Student: How does a nanobody grip a site that mixes exposed aromatic rings, greasy helical patches and positive charges? The target is NADH dehydrogenase [ubiquinone] 1 beta subcomplex subunit 7.

Target sequence: MAEKTERVMRVTAQEMADAKIPLNGRDYCAHLLIPLLKCRKETYYFPWKCHHEKHAWDKCQYDDLMYRTREKERRKLQEKGHL

Starting nanobody: DVQLVESGGGLVQAGGSLRLSCAASGFTFRKAYMYWGRQAPGKGREWVSGINLDGSVKAYASSVKGRFTISRDNAKNTLYLQMNNLKPEDTALYYCVKFRADDDDEELYFELTYYWGQGTQVTVSS

Co-folded model of the target and the binder:
């Protein structure tokens, strides 16, 4: 059973608004989405650019999915009285 | 509706040249990032070239650099690809491609999407 860890929003609401992040991108990975969007605009959305920034954001999205999965299992055990 | 109509493909001997054109309509062409893509038989689509809004920045796949030249004429709403020193491995269906969002779209593009034309066939015989 995974230990609960706290997640921290690493950018402010104003920083996300200034970067024009849509609401569905305003998550715990937004600090990595901002440089990705900047890179894409600066490289004219060439699809072979910004691989480093994309990879960092993808990894964060995967880690967030794993976190949410572990939290769902932890709560399920709590509801059954095991914790 | 976005429409991208490619032309200028054909059969050519190795070492020859072709010029592809893409007539664009249904959007403000001068505000769109444009690209060429291709798909060889039995293979996935690959990116060939891209160009920014005023043509000041151009990019090419390493396999075509020095042989292909992308250009645009914003007054004629037309994208071009000049292909020189053609090789049999350049045989493919060539697509005109538009980045979905215009430069006036301030929304997020973390999922890149593109409009692809129907393509024009280029066949290079050895």
């Amino acid at each position: 059973m995974a230990e609960k860890t706290e997640r921290v929003m690493r950018v402010t609401a104003q920083e996300m608004a200034d970067a024009k992040i849509p609401l569905n991108g305003r998550d715990y990975c937004a600090h990595l989405l901002i440089p990705l969007l900047k890179c894409r605009k600066e490289t004219y959305y060439f699809p072979w650019k910004c691989h480093h920034e994309k990879h960092a954001w993808d990894k964060c999205q995967y880690d967030d999915l794993m976190y949410r999965t572990r939290e769902k299992e932890r709560r399920k055990l709590q509801e059954k009285g095991h914790l | 509706d976005v429409q991208l109509v490619e032309s200028g493909g054909g059969l050519v001997q190795a070492g020859g040249s072709l010029r592809l054109s893409c007539a664009a309509s249904g959007f403000t062409f001068r505000k769109a990032y444009m690209y060429w893509g291709r798909q060889a038989p039995g293979k996935g689509r690959e990116w060939v070239s891209g160009i920014n809004l005023d043509g000041s920045v151009k990019a090419y796949a390493s396999s075509v650099k020095g042989r292909f030249t992308i250009s645009r004429d914003n007054a004629k709403n037309t994208l071009y690809l000049q292909m020189n020193n053609l090789k049999p491995e350049d045989t493919a269906l060539y697509y005109c491609v538009k980045f979905r969002a215009d430069d006036d779209d301030e929304e997020l593009y973390f999922e890149l999407t593109y409009y692809w034309g129907q393509g024009t066939q280029v066949t290079v015989s050895s």

Tutor: It has to cover nonpolar surface while leaving polar groups with partners or water. At the start, binder Tyr33, Tyr35, Trp47, Phe99 and Tyr114 gather around the target's aromatic loop, Tyr44 to Trp48. The binder's long CDR3 loop also reaches the helices, placing Phe110 against target Pro22, Asn24, Leu33 and Trp57. Numbering is sequential along each chain, not an antibody scheme. All structures and binding effects here come from prediction, not laboratory measurement.

Student: Each trial mutates the best binder so far, the reference. What affinity change is expected from N52R, V57S and F99D together?

Tutor: A large predicted decrease. Binder Asn52 and Val57 originally rest on target Tyr44, and Phe99 on Tyr45. The variant has no reliable modelled placement, so new contacts cannot be described. More polar side chains may suit these rings poorly, but no single mutation can be blamed.

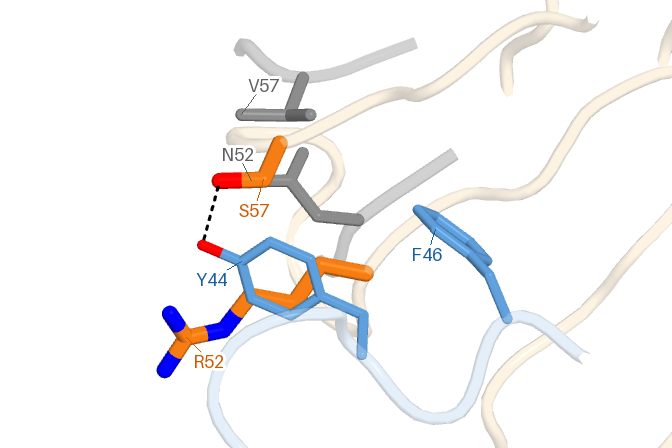
V57S and N52R near target Tyr44 and Phe46, with old side chains gray, new ones orange and target residues blue. Here and below, any dashes link polar atoms that lie close in one sampled model; the text counts only contacts that most of the models share.

Student: Is the Y33A, A59I, Y109F variant an improvement?

Tutor: No, it is a predicted step backward. Binder Tyr33 covers target Tyr44 and Tyr45, whereas alanine only grazes Tyr44. Ile59 keeps the contacts with Phe46 and Trp48. Phe109 moves from Tyr45 to Pro22 and Leu37, retaining its backbone hydrogen bond to Arg40. Losing the ring at 33 is a plausible cause, though it is not isolated.

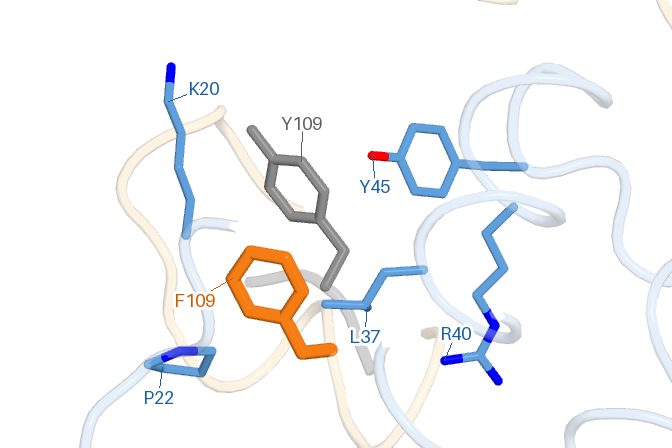
Y109F with target Lys20, Pro22, Leu37, Arg40 and Tyr45.

Student: Does V57A leave binding better or worse?

Tutor: Neither; predicted binding looks about equal. The smaller alanine still reaches target Tyr44, so valine's extra methyl groups seem dispensable. A salt bridge from binder Glu106 to target Lys20 also disappears without evident cost.

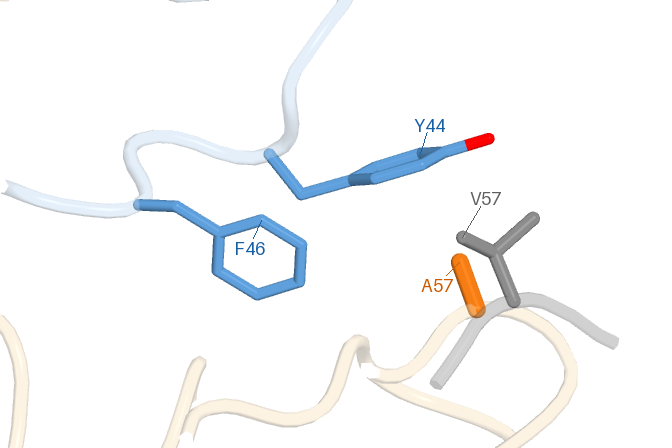
V57A beside target Tyr44 and Phe46.

Student: Is F110Y a neutral change?

Tutor: Yes, neutral in the prediction. Tyrosine keeps the contacts with target Pro22, Leu33 and Trp57 and the backbone bond to Arg40, adds Leu37, and hydrogen-bonds to Asn24. That new bond may merely repay the cost of taking the hydroxyl out of water.

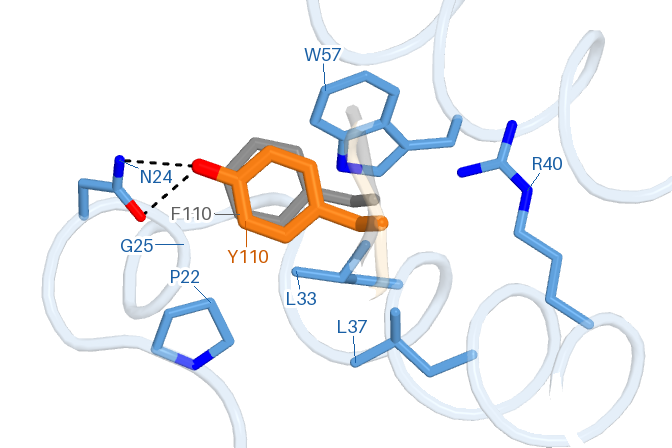
F110Y among target Pro22, Asn24, Leu33, Leu37 and Trp57.

Student: Does F110I leave binding intact?

Tutor: Yes, and it is predicted to improve it, so this becomes the reference. Isoleucine touches the same target residues as phenylalanine and keeps the Arg40 bond. Elsewhere, binder Asp103 gains a salt bridge to target Lys41, and Leu108 replaces Glu106 in packing against Lys20. Perhaps a compact aliphatic side chain lets CDR3 settle more comfortably.

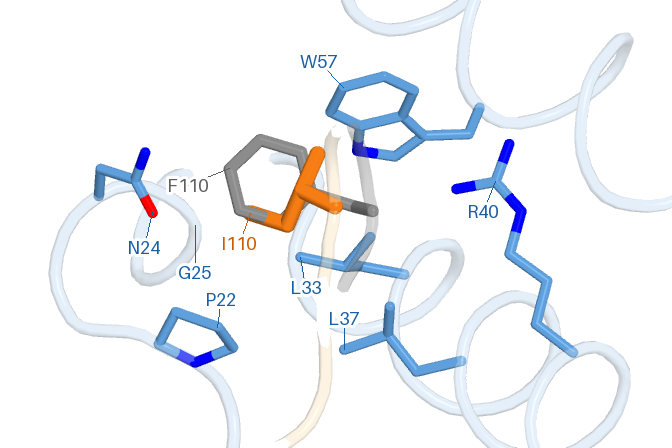
F110I among target Pro22, Asn24, Leu33, Arg40 and Trp57.

Student: Is A101R favourable?

Tutor: Neither favourable nor harmful, as modelled. Neither side chain makes a steady target contact from this CDR3 position. Nearby, binder Leu108 trades packing on target Lys20 for a backbone hydrogen bond, Glu107 meets Pro22, and the Glu106 salt bridge goes. The reference keeps alanine.

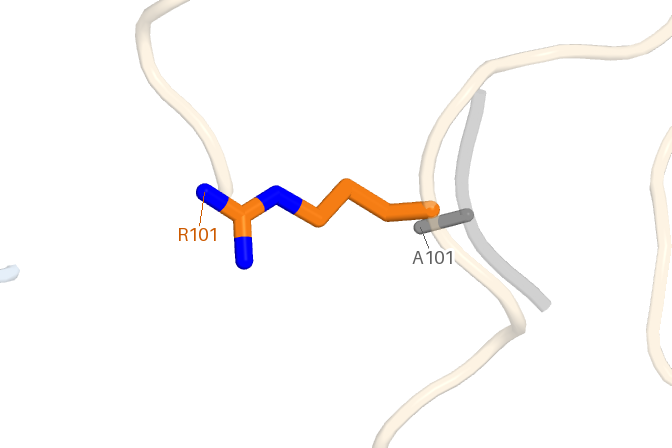
A101R, with no target residue close enough to be drawn.

Student: What should G50L do to affinity?

Tutor: A decrease is predicted. Binder Gly50, in CDR2, only brushes target Phe46 and Trp48. Leucine packs against Tyr44 and Phe46, but binder Tyr35 loses its hold on Tyr45 and Pro47. The added bulk probably disturbs how the aromatic loop seats, so filling a space need not help.

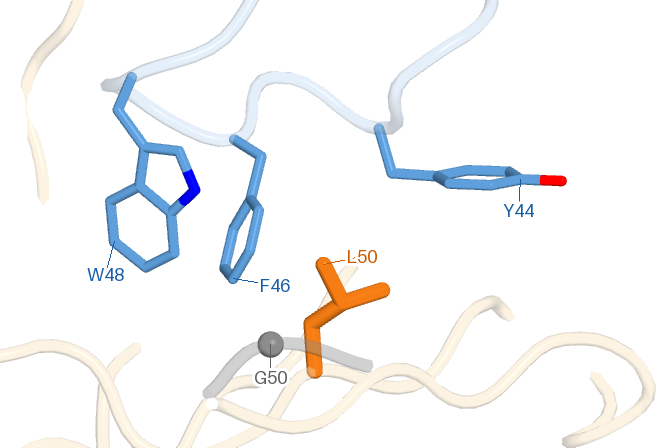
G50L near target Tyr44, Phe46 and Trp48.

Student: Does F99V improve on the reference?

Tutor: No, it is predicted to be on par. Valine hardly reaches target Tyr45, which phenylalanine covers, but binder Ala101 now packs there, perhaps compensating. The salt bridges to target Lys20 and Lys41 both vanish, suggesting that neither is essential.

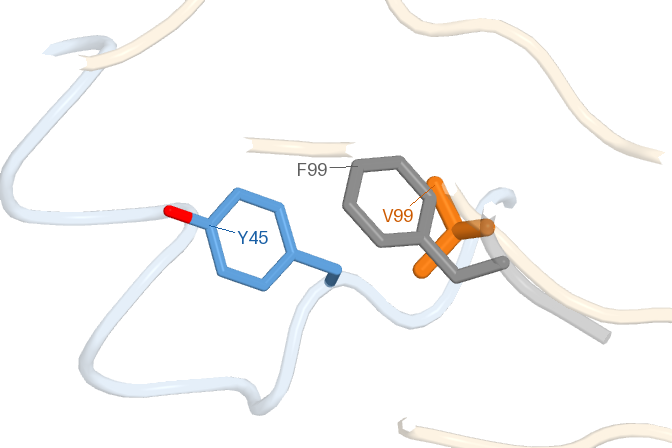
F99V beside target Tyr45.

Student: And does F99Y bind better or worse?

Tutor: Better, by prediction, and it is carried forward. The ring still lies against target Tyr45, while binder Leu108 gains a backbone bond with Lys20 and Glu106 loses its salt bridge. The same exchange occurs with the neutral A101R, and the new hydroxyl has no identified target partner, so the contacts do not explain the gain.

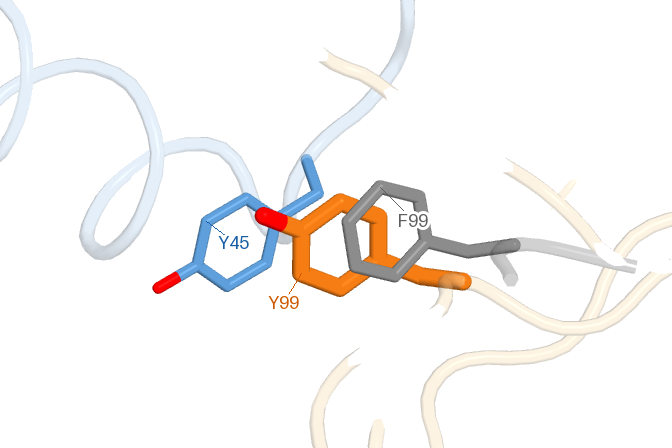
F99Y beside target Tyr45.

Student: Is the combination A101R, L108E and I110L neutral?

Tutor: No, it is predicted to be beneficial, and all three join the reference. Binder Arg101 now hydrogen-bonds to target Tyr45, despite lying near the like charges of Lys20 and Lys41. Glu108 gives up leucine's packing on Lys20, keeps the backbone bond and Leu37 contact, and both packs against and hydrogen-bonds to Tyr45. Leu110 adds Gly25 to isoleucine's contacts, and binder Leu112 also reaches Tyr45.

Enclosing Tyr45 with both packing and polar partners may be what helps. The credit belongs to the set, especially since A101R alone is neutral in the earlier background.

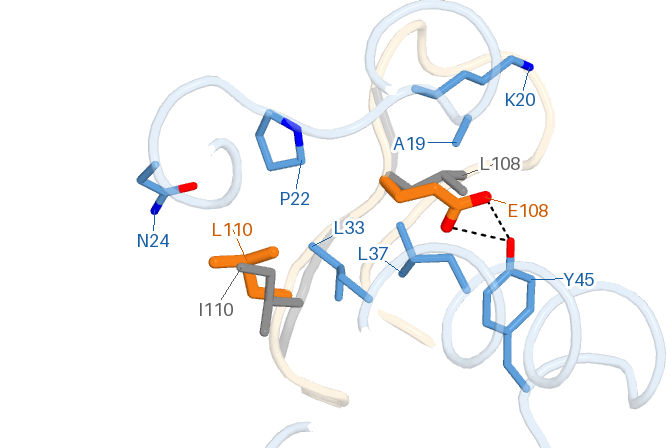
I110L and L108E with target Lys20, Pro22, Asn24, Leu33, Leu37 and Tyr45.

Student: Does binding survive K58T, R100L and E111Y?

Tutor: Yes, essentially untouched in the prediction. Binder positions 58 and 100 have no steady target contact before or after. Glu111 skims target Arg40, Lys54 and Trp57, while tyrosine packs on Trp57. That extra aromatic contact brings no net gain in this combination, and the reference stands.

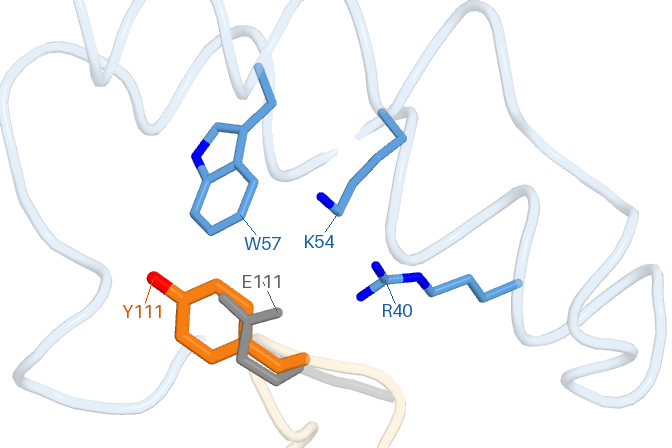
E111Y near target Arg40, Lys54 and Trp57.

Student: Is L110R a favourable change?

Tutor: No, it is predicted to be strongly unfavourable. Arginine keeps target Trp57 and hydrogen-bonds to Gln61, but abandons Pro22, Asn24, Gly25, Leu33 and the backbone bond to Arg40. Binder Tyr109 shifts toward the vacated spot, and Glu108 loses Lys20 and Leu37. A positive charge seems unwelcome in this largely nonpolar pocket beside Arg40, forcing CDR3 to rearrange.

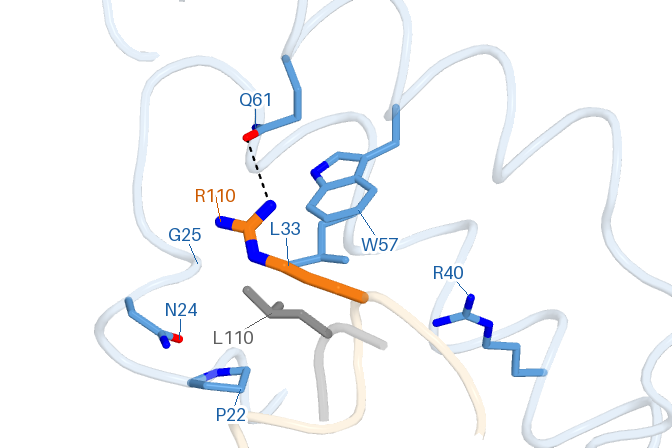
L110R with target Pro22, Asn24, Leu33, Arg40, Trp57 and Gln61.

Student: What affinity change is expected from L53P, E111Y and T113L?

Tutor: A predicted decrease. Binder Tyr111 again packs on target Trp57, and positions 53 and 113 make no steady contact with either side chain. The contacts offer no explanation. Since E111Y is tolerated in another combination, one suspect is proline, which could distort the CDR2 backbone next to Asn52.

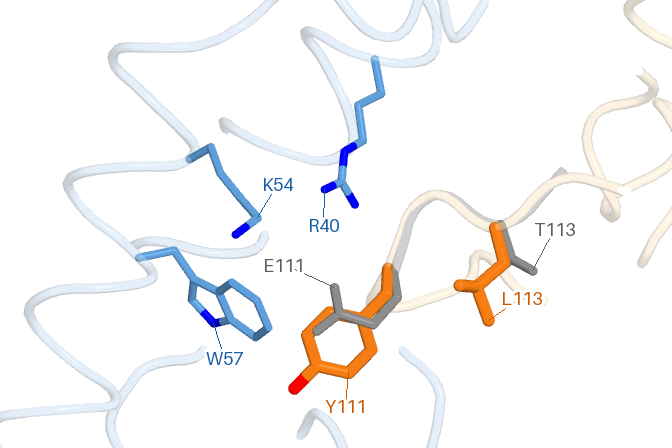
E111Y and T113L, with target Arg40, Lys54 and Trp57.

Student: Is K58T alone an improvement?

Tutor: No, the prediction puts it level with the reference. Neither lysine nor threonine engages the target from this CDR2 position. The hydrogen bond from binder Arg101 to target Tyr45 drops out, which suggests that this bond carries little weight alone.

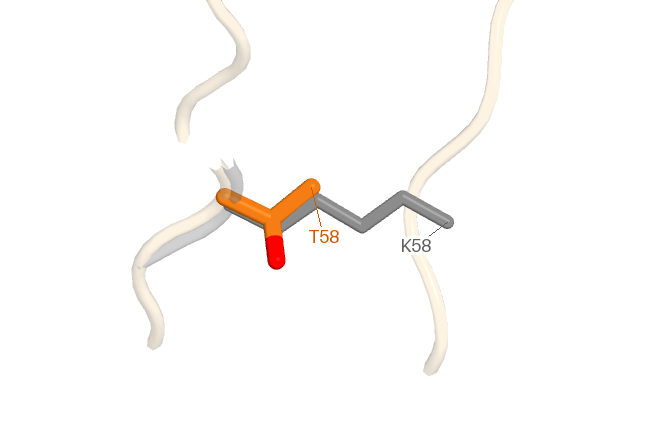
K58T, with no target residue close enough to be drawn.

Student: Do Y33M, E108W and L110Y leave binding better or worse?

Tutor: Far worse, as predicted. Binder Met33 keeps target Tyr44 but loses Tyr45. Trp108 touches Tyr45 but loses glutamate's hydrogen bonds and Leu37 contact. Tyr110 bonds to the backbone of Asn24 and Gly25, leaving Pro22, Leu33, Arg40 and Trp57. Both parts of the interface are disturbed. Tyrosine at 110 is tolerated in the starting design, so its displacement here may depend on the surrounding mutations.

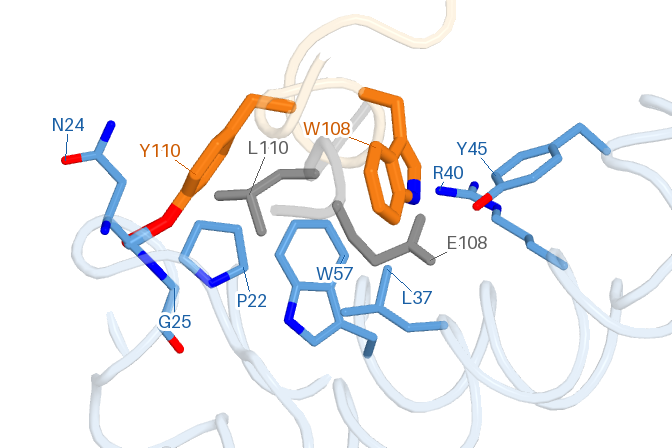
L110Y and E108W with target Pro22, Asn24, Gly25, Leu37, Arg40, Tyr45 and Trp57.

Student: Is L112Y neutral for binding?

Tutor: No, it is predicted to be detrimental. Tyrosine keeps leucine's contacts with target Arg40 and Tyr45, adds Pro47, and hydrogen-bonds to the Phe46 backbone. Those contacts alone would suggest a gain. The larger, rigid ring may bring strain or bury polar groups at a cost.

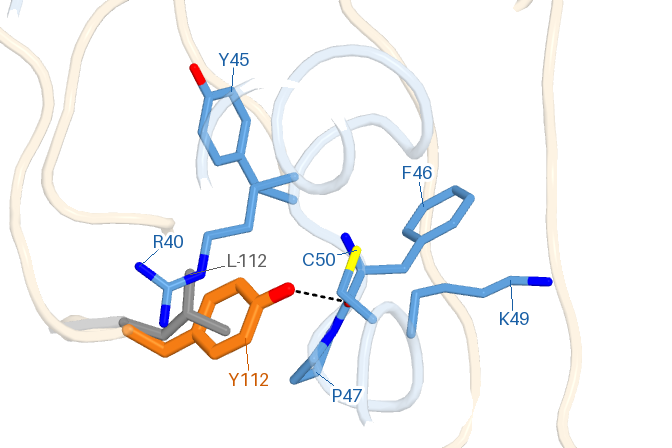
L112Y with target Arg40, Tyr45, Phe46 and Pro47.

Student: Does Y114F leave binding intact?

Tutor: Yes, predicted binding is essentially unchanged. Removing the hydroxyl removes a hydrogen bond to the target Tyr45 backbone, but the ring stays on Pro47. Binder Leu112 gains Pro47 and Val57 gains Phe46, while Arg101 loses its Tyr45 bond. Nonpolar packing appears sufficient here, though the reference retains tyrosine.

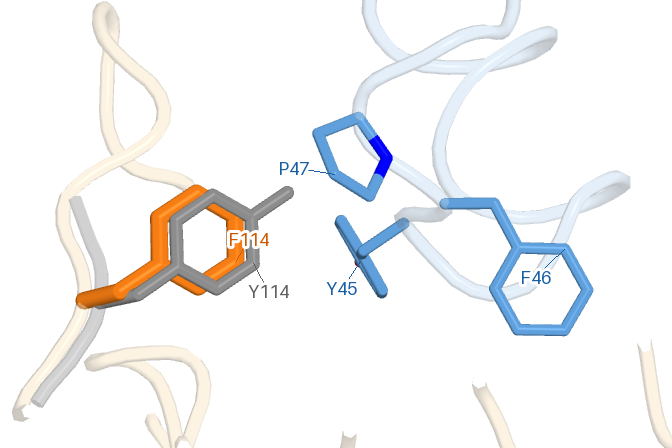
Y114F beside target Tyr45, Phe46 and Pro47.

Student: Is Y35I favourable?

Tutor: It is predicted to be neutral. Binder Tyr35, in CDR1, hydrogen-bonds to the backbone of target Tyr44 and Tyr45 and packs on Tyr45, Phe46 and Pro47. Isoleucine keeps only Pro47, while binder Glu111 gains contact with Trp57. A well-connected residue can evidently be replaceable, perhaps because its neighbours still hold the loop.

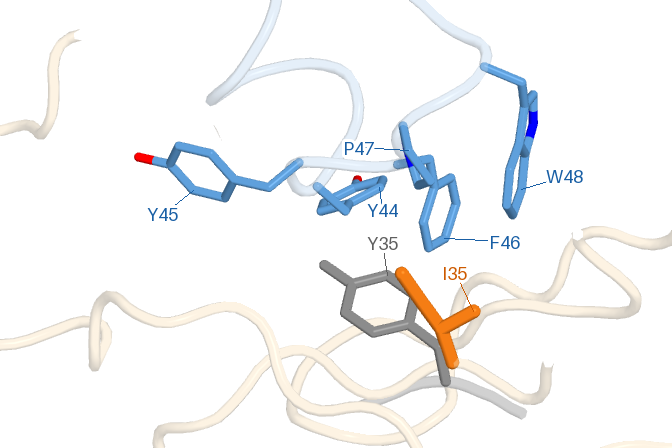
Y35I beside the target loop from Tyr44 to Trp48.

Student: What affinity change is expected from R30S, Y35L and T113L?

Tutor: None to speak of in the prediction. Binder Leu35 lacks tyrosine's hydrogen bonds but packs on target Pro47 and Trp48, and Leu110 loses Trp57. Positions 30 and 113 stay without steady contacts. This supports tolerance of aliphatic residues at 35, and T113L passing here adds to the suspicion on L53P earlier. The reference is unchanged.

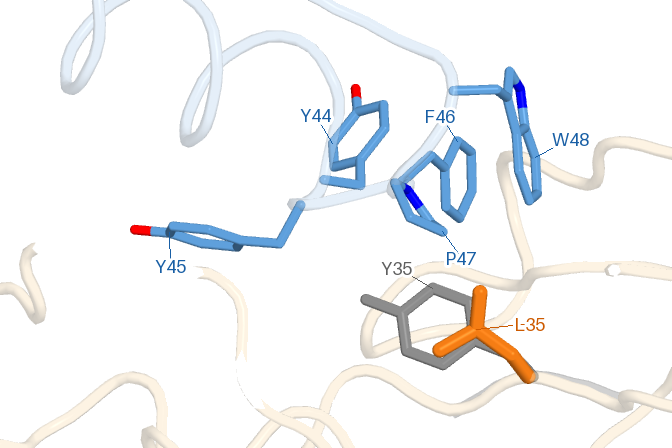
Y35L beside the target loop from Tyr44 to Trp48.

Student: Which design is best overall?

Tutor: The one from trial 10, carrying F99Y, A101R, L108E and F110L, the last by way of isoleucine. It is predicted to bind far better than the start, with moderate confidence in its modelled interface.

Final nanobody: DVQLVESGGGLVQAGGSLRLSCAASGFTFRKAYMYWGRQAPGKGREWVSGINLDGSVKAYASSVKGRFTISRDNAKNTLYLQMNNLKPEDTALYYCVKYRRDDDDEEEYLELTYYWGQGTQVTVSS

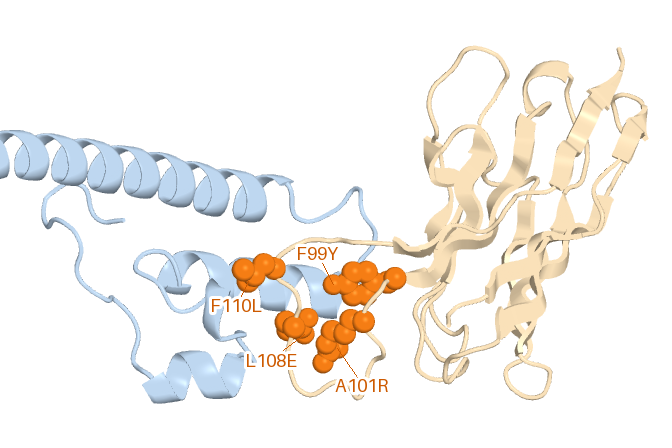
The final complex, with the target pale blue, the binder pale orange and side chains that differ from the start as orange spheres.

Student: So what does this target want from a binder?

Tutor: The predictions favor holding two areas at once. In the pocket formed by target Pro22, Asn24, Gly25, Leu33 and Trp57, they favor isoleucine or leucine at binder position 110, with its backbone bonded to Arg40. Around target Tyr45, they favor Tyr99, Leu112, and Glu108 with Arg101, a pair supported only in combination with Leu110. Binder Tyr33 looks worth keeping against Tyr44 and Tyr45, although it is never changed alone.

Over target Pro47, nonpolar contact seems enough: tyrosine, isoleucine or leucine at binder position 35, and tyrosine or phenylalanine at 114. The salt bridges to the target's lysines appear optional.

The predictions disfavor arginine at 110, leucine in place of Gly50 and tyrosine at 112. Less certainly, they warn against proline at 53 and against making positions 52, 57 and 99 more polar together. Throughout, they favor side chains that fit without displacing their neighbours over those that merely add contacts.